Nanobody substitutions against a bacterial antitoxin

Target, a bacterial antitoxin: MQTFTVNEAKTQFDELIDQVQREPILITRHNSVLGVMASGQDYQAMRVFFADRLQRTLTQSAKEARSRGLTEERLKQLMADEH

Starting nanobody, numbered sequentially along the chain: QVQLQESGGGLVQPGGSLRLSCAASGSFDFIVDEGWYRQTPGNQRELVATILFIGRTNYADSLKGRFTISRENAENTVYLQMNSLKPEDTAIYYCKYTIIDRGFQLLEYWGQGTQVTVSS

This is the structural model for those sequences.
Amino acid sequence: MQTFTVNEAKTQFDELIDQVQREPILITRHNSVLGVMASGQDYQAMRVFFADRLQRTLTQSAKEARSRGLTEERLKQLMADEH
Amino acid sequence: QVQLQESGGGLVQPGGSLRLSCAASGSFDFIVDEGWYRQTPGNQRELVATILFIGRTNYADSLKGRFTISRENAENTVYLQMNSLKPEDTAIYYCKYTIIDRGFQLLEYWGQGTQVTVSS
């Protein structure tokens, strides 16, 4: 995924806008990701991706809890142990 | 810490096919993209293909149509299907993962490489 530094985004804004139409762009300062710029289409794709990821995570957590015999009583015991 | 394990390389005749795989293990927060690069002796490492977390793919122009990148999300594995191999495809192939960590730092991880040899 392409990156622009804050300075590059400031001085090359027209290029940034053109590139954003092709893929999401990370905005960085000193290798720290400050944000992302995306087209409306890519924004919707990102929303779908994160919704899917959350759903898979919740489903997997429920399966693991069930497979380990996790019950309300067992969960209460784990919480009481302050772990 | 992310560890990458490449496999699927080897010796193949011209016109043959190989499927490379790269399995990621360890703790990582957000994968931004995965990719494949290749390198011949005395040359810079060159892009082969990338896949973004939203599923968008990008290929080196000369390889489009012969190589296909794909991803298996459940196992954190990225694949490169290489068809119609030519002697000039002989190289060490590296997988790369780009992540954003919990501190919002952009980090790159590279595999050790797998040799692909297309006999002339």

All structures and binding changes here are computed, not measured.

Mutant 1. I'm tempted to drop V32P+F104M from the panel. Would that mean missing a better binder? Prediction: No, it binds about the same. In CDR1, Pro32 only grazes target Met1, which Val32 packs against. In CDR3, Met104 keeps the backbone hydrogen bond to target Val33 and adds packing there. The changes may offset each other, and the starting design remains the parent sequence.

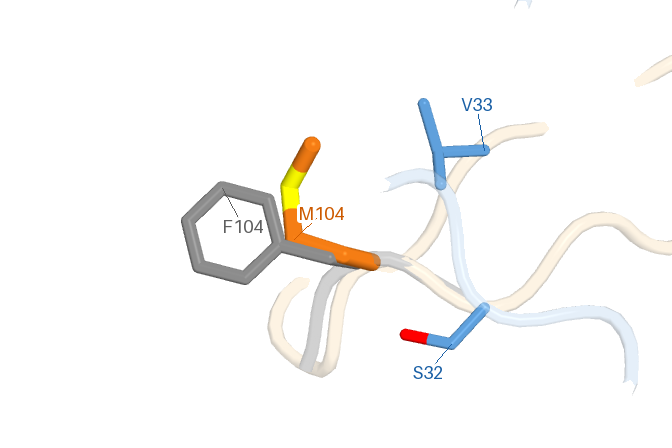
F104M beside target Ser32 and Val33, with the old side chain gray, the new one orange and target residues blue. Here and below, any dashes link polar atoms that lie close in one sampled model; the discussion ignores those that don't recur across predictions.

Mutant 2. Is D29P worse at binding than the parent sequence? Prediction: No, it is equivalent. Asp29 in CDR1 hardly reaches target Arg53. Pro29 hydrogen-bonds to it through its backbone, to no evident benefit, and is not kept.

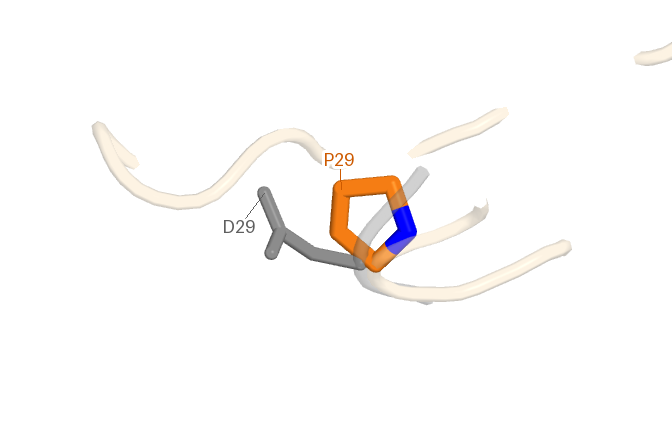
D29P, with no target residue near enough to draw.

Mutant 3. Weaker or stronger: the binder with F53W+I54T+I100V? Prediction: Much weaker, with no reliable pose. In the parent sequence, CDR2's Phe53 lies against target Met1, Met46, Phe49 and Phe50, and Ile54 against Pro24, Asp42, Ala45 and Met46. Ile100 in CDR3 touches target Val33. Bulkier tryptophan or polar threonine may fit this largely hydrophobic surface poorly.

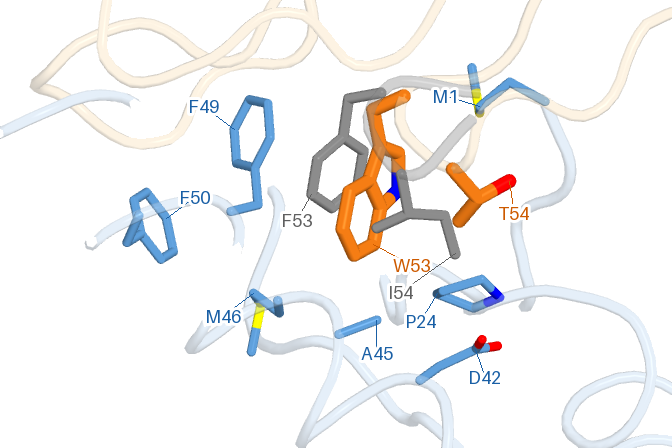
F53W+I54T among target Met1, Pro24, Met46, Phe49 and Phe50.

Mutant 4. Would dropping L52V+F53W+R56S mean missing a better binder? Prediction: No, binding falls sharply, and the pose is uncertain. Besides enlarging Phe53, this shortens Leu52, which rests on target Met1. It also removes Arg56, which forms a salt bridge with target Asp42 and a hydrogen bond to the Arg22 backbone. Serine cannot supply that charge.

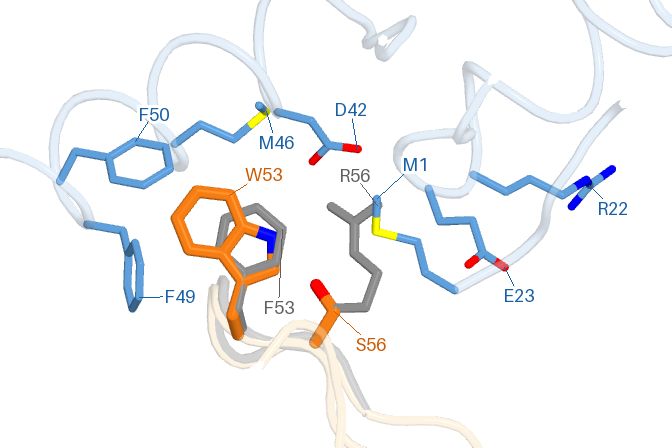
F53W+R56S overlaid on the parent's pose, near target Arg22, Asp42, Met46 and Phe49.

Mutant 5. Does D33W+L52K bind worse than the parent sequence? Prediction: Yes, far worse, with no dependable placement. Binder Asp33 hydrogen-bonds to the backbone of target Met1, while Leu52 packs against that residue. A large ring and a positive charge may crowd this spot.

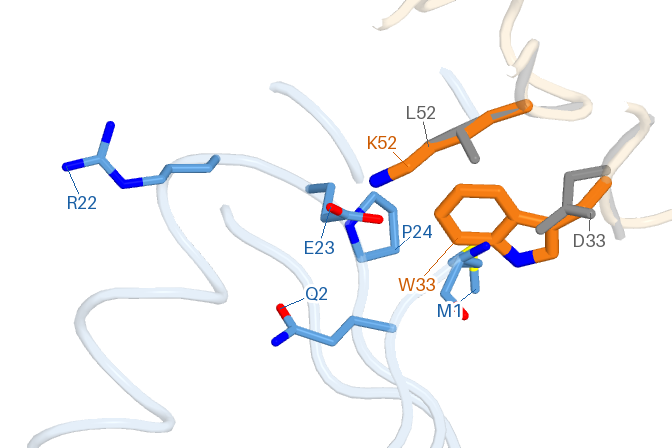
L52K+D33W overlaid on the parent's pose, near target Met1 and Glu23.

Mutant 6. Weaker or stronger: D33A+L52T+T98Q? Prediction: Stronger. Ala33 trades aspartate's hydrogen bond for packing on target Met1. In CDR3, where Thr98 has no lasting contact, Gln98 packs on Met1 and bonds to its backbone. Thr52 keeps leucine's Met1 contact and adds target Glu23, although binder Val32 loosens. Enclosing Met1 this way may explain the gain, but no substitution is isolated. All three enter the parent sequence.

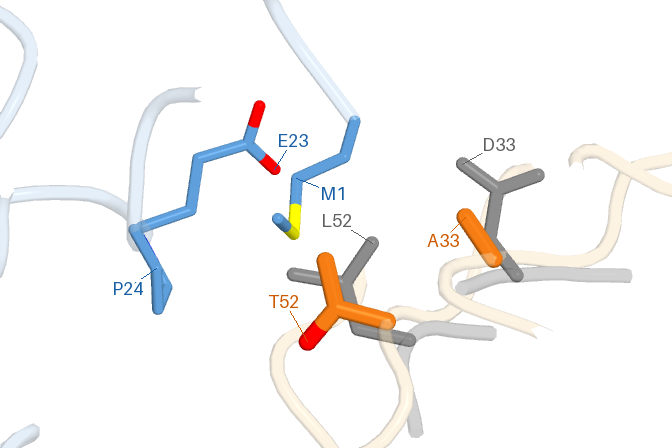
L52T+D33A beside target Met1, Glu23 and Pro24.

Mutant 7. I'm tempted to drop I54T+Q98R. Would I miss a better binder? Prediction: No, binding declines steeply, and no trustworthy pose emerges. Threonine offers less hydrophobic surface than Ile54 to target Pro24, Ala45 and Met46. Arginine may also be too long to reproduce Gln98's hydrogen bond to target Met1.

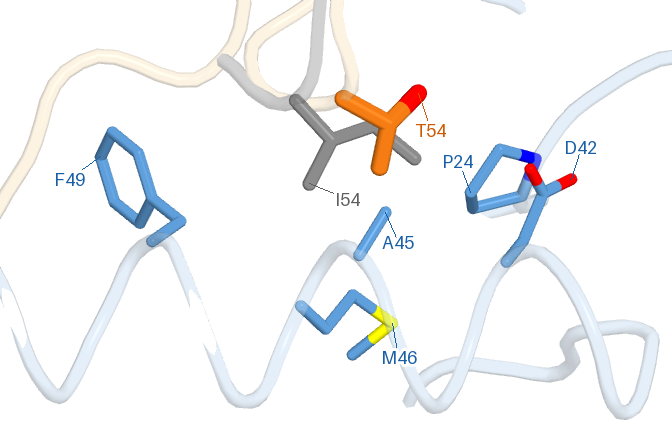
I54T near target Pro24, Asp42, Ala45 and Met46.

Mutant 8. Is A33D+N58K a worse binder than the parent sequence? Prediction: No, it is comparable. In CDR2, Lys58 forms a salt bridge with target Glu23, which Asn58 only brushes. Asp33 regains its hydrogen bond to target Met1 but brings a like charge near Glu23, and binder Thr52 and Gln98 lose packing. The effects plausibly cancel, and neither substitution is kept.

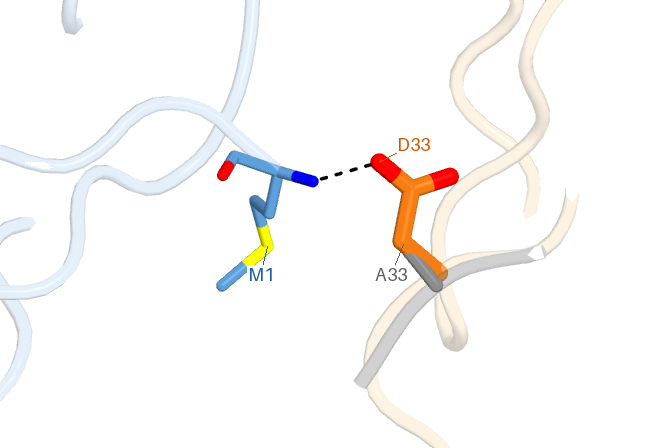
A33D beside target Met1.

Mutant 9. Weaker or stronger: D29F+A33D+F104M? Prediction: Weaker. Phe29 and Met104 preserve the backbone hydrogen bonds to target Arg53 and Val33, respectively. Asp33 replaces alanine's packing on target Met1 with a hydrogen bond, and Thr52 and Gln98 again lose packing, though Val32 gains some. Aspartate may be costly here without Lys58 to compensate.

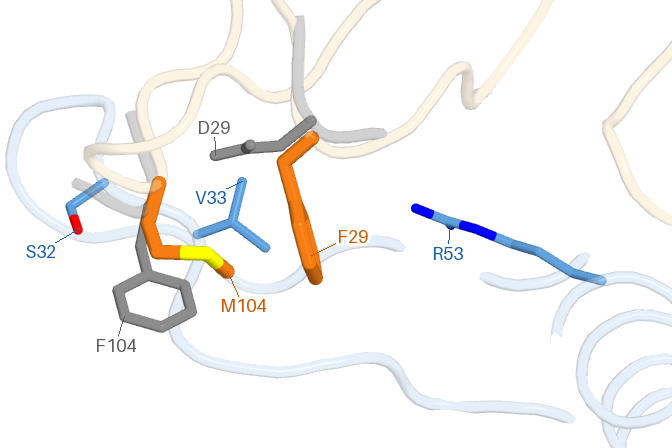
F104M+D29F with target Ser32, Val33 and Arg53.

Mutant 10. Would leaving out A33D+I54L mean missing a better binder? Prediction: No, binding declines. Leu54 retains isoleucine's hydrophobic partners but loses target Asp42. Asp33 again bonds to target Met1, while binder Thr52 and Arg56 lose packing on Glu23, and Gln98 on Met1. Either substitution could be responsible.

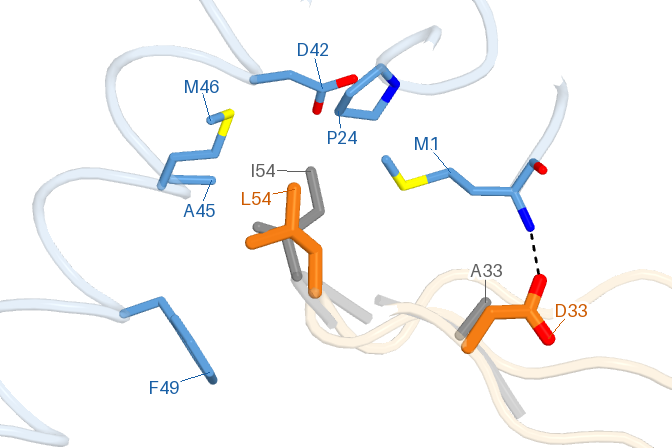
I54L+A33D near target Met1, Pro24, Asp42 and Met46.

Mutant 11. Does F30M+R56K+I100W bind worse than the parent sequence? Prediction: Yes, much worse, and its position is unresolved. CDR1 loses the Phe30 ring that meets target Phe49 and Phe50, and tryptophan adds bulk where Ile100 touches target Val33. Lys56 keeps the charge that pairs with target Asp42, but perhaps not arginine's geometry.

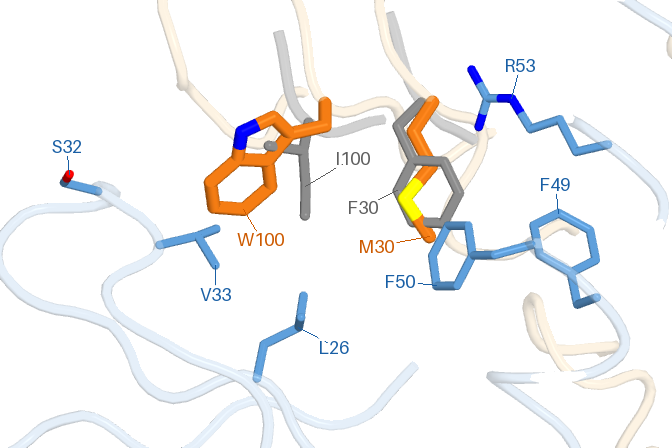
F30M+I100W overlaid on the parent's pose, near target Leu26, Val33, Phe49 and Phe50.

Mutant 12. Weaker or stronger: F30W+F53L+N58S? Prediction: Far weaker. Trp30 holds target Phe50 but loses Phe49. Leu53 loses target Met1, as does binder Ala33, and Ser58 gives up a marginal contact with target Glu23. Poorer coverage of the hydrophobic surface is a likely cause.

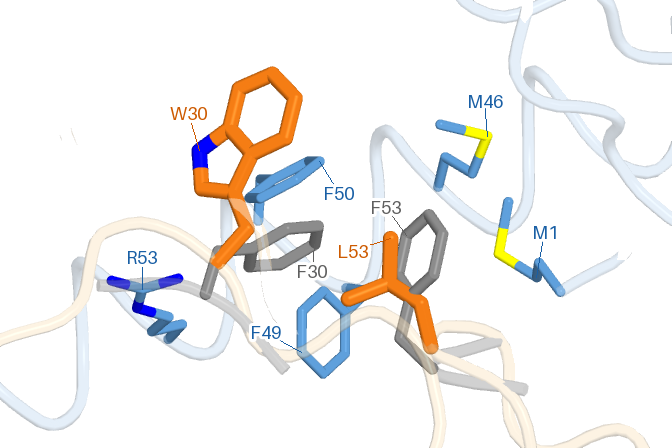
F53L+F30W against target Met1, Met46, Phe49 and Phe50.

Mutant 13. I'm tempted to drop V32P. Would that mean missing a better binder? Prediction: Yes, keep it; it binds better. Pro32 packs against target Met1 and Leu26, which Val32 only skims, and framework Asn73 now reaches target Phe49. Proline's ring may settle CDR1 into a closer fit. Mutant 1 shows no such gain, but has different neighbors and also carries F104M. Pro32 joins the parent sequence.

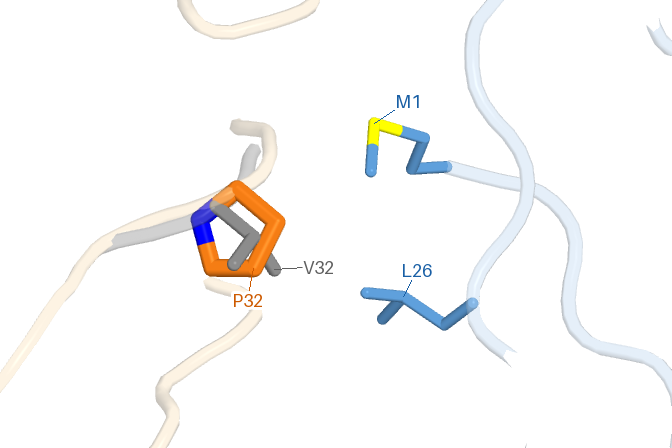
V32P beside target Met1 and Leu26.

Mutant 14. Is F53K+I54H+L106W worse at binding than the parent sequence? Prediction: Yes, far worse, with no credible pose. Charged and polar side chains replace the CDR2 pair covering target Met46 and its neighbors. In CDR3, tryptophan may also disturb the site where Leu106 packs on target Leu26 and hydrogen-bonds to Asn31.

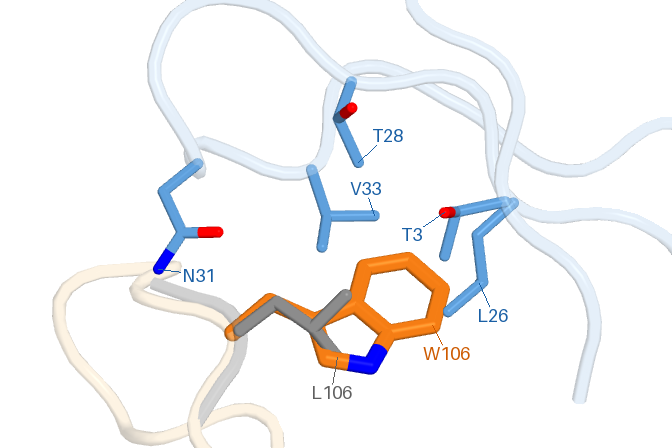
L106W overlaid on the parent's pose, near target Leu26, Asn31 and Val33.

Mutant 15. Weaker or stronger: the binder with F53I? Prediction: Much weaker. Ile53 keeps target Phe49 but loses Met1, Met46 and Phe50, and the salt bridge between binder Asp29 and target Arg53 disappears. This lone substitution suggests that hydrophobicity is not enough: the position seems to need phenylalanine's flat shape and reach.

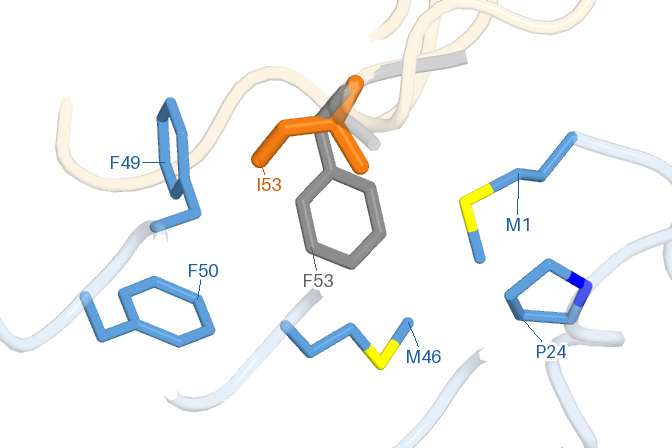
F53I with target Met1, Met46, Phe49 and Phe50.

Mutant 16. Would dropping F30L+T52I+R56V mean missing a better binder? Prediction: No, binding drops heavily, leaving the pose in doubt. Leu30 shrinks the side chain facing target Phe49 and Phe50, and Ile52 removes a hydroxyl near target Glu23. Val56 cannot make arginine's salt bridge with target Asp42, a plausible cause, though not an isolated one.

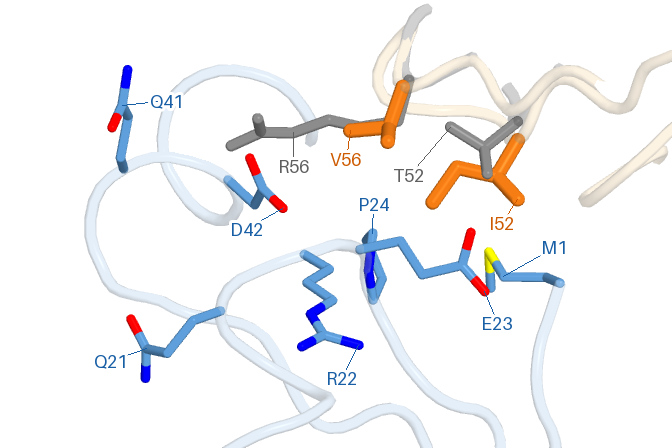
R56V+T52I overlaid on the parent's pose, near target Met1, Arg22, Glu23 and Asp42.

Mutant 17. Does D29F+F30L bind worse than the parent sequence? Prediction: No, it binds better. Leu30 covers target Phe49 and Phe50 as phenylalanine does. Phe29 keeps the backbone hydrogen bond to target Arg53 but forfeits the salt bridge. Binder Arg56 regains its bond to the target Arg22 backbone, while Leu106 loses one to Asn31. These contacts do not clearly explain the gain. Both substitutions are kept.

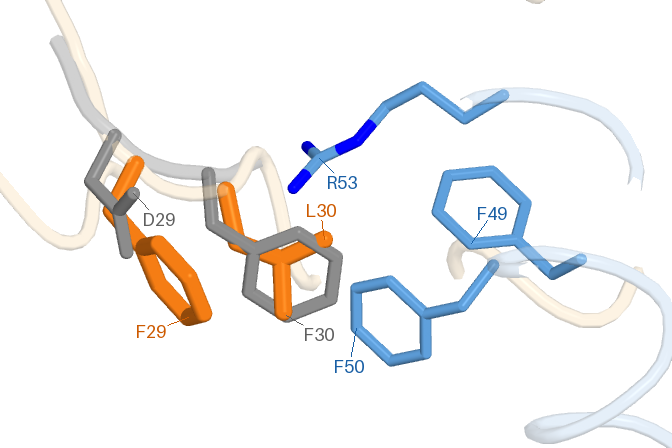
F30L+D29F beside target Phe49, Phe50 and Arg53.

The best design carries D29F+F30L+V32P+D33A+L52T+T98Q and is predicted to bind far better than the start: QVQLQESGGGLVQPGGSLRLSCAASGSFFLIPAEGWYRQTPGNQRELVATITFIGRTNYADSLKGRFTISRENAENTVYLQMNSLKPEDTAIYYCKYQIIDRGFQLLEYWGQGTQVTVSS

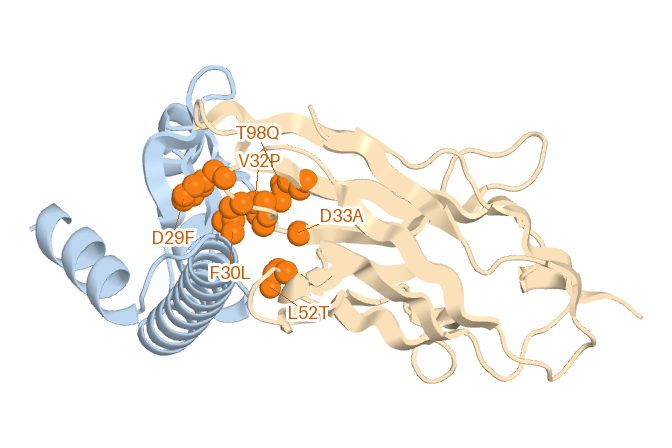
The final complex, with the target pale blue, the binder pale orange and side chains that differ from the start as orange spheres.

The predictions favor a binder that covers the target's hydrophobic helical face and surrounds its Met1. Binder Phe53 does both and has the clearest support, with Ile54 beside it and leucine or phenylalanine at 30 against target Phe49 and Phe50. Around target Met1, they favor compact Pro32, Ala33 and Thr52, with Gln98 supplying a hydrogen bond. Arg56 provides a positive partner for target Asp42. In CDR3, hydrophobic Ile100 and Leu106 cover target Leu26 and Val33, while the backbones of 104 and 106 bond to Val33 and Asn31. Positions 29 and 104, which hydrogen-bond through their backbones, appear more tolerant.

The predictions argue most directly against isoleucine at binder position 53. Other replacements at 53, 54 or 56, and tryptophan at 30, 33, 100 or 106, also accompany weaker modelled binding, though only in combinations, so their individual costs remain uncertain.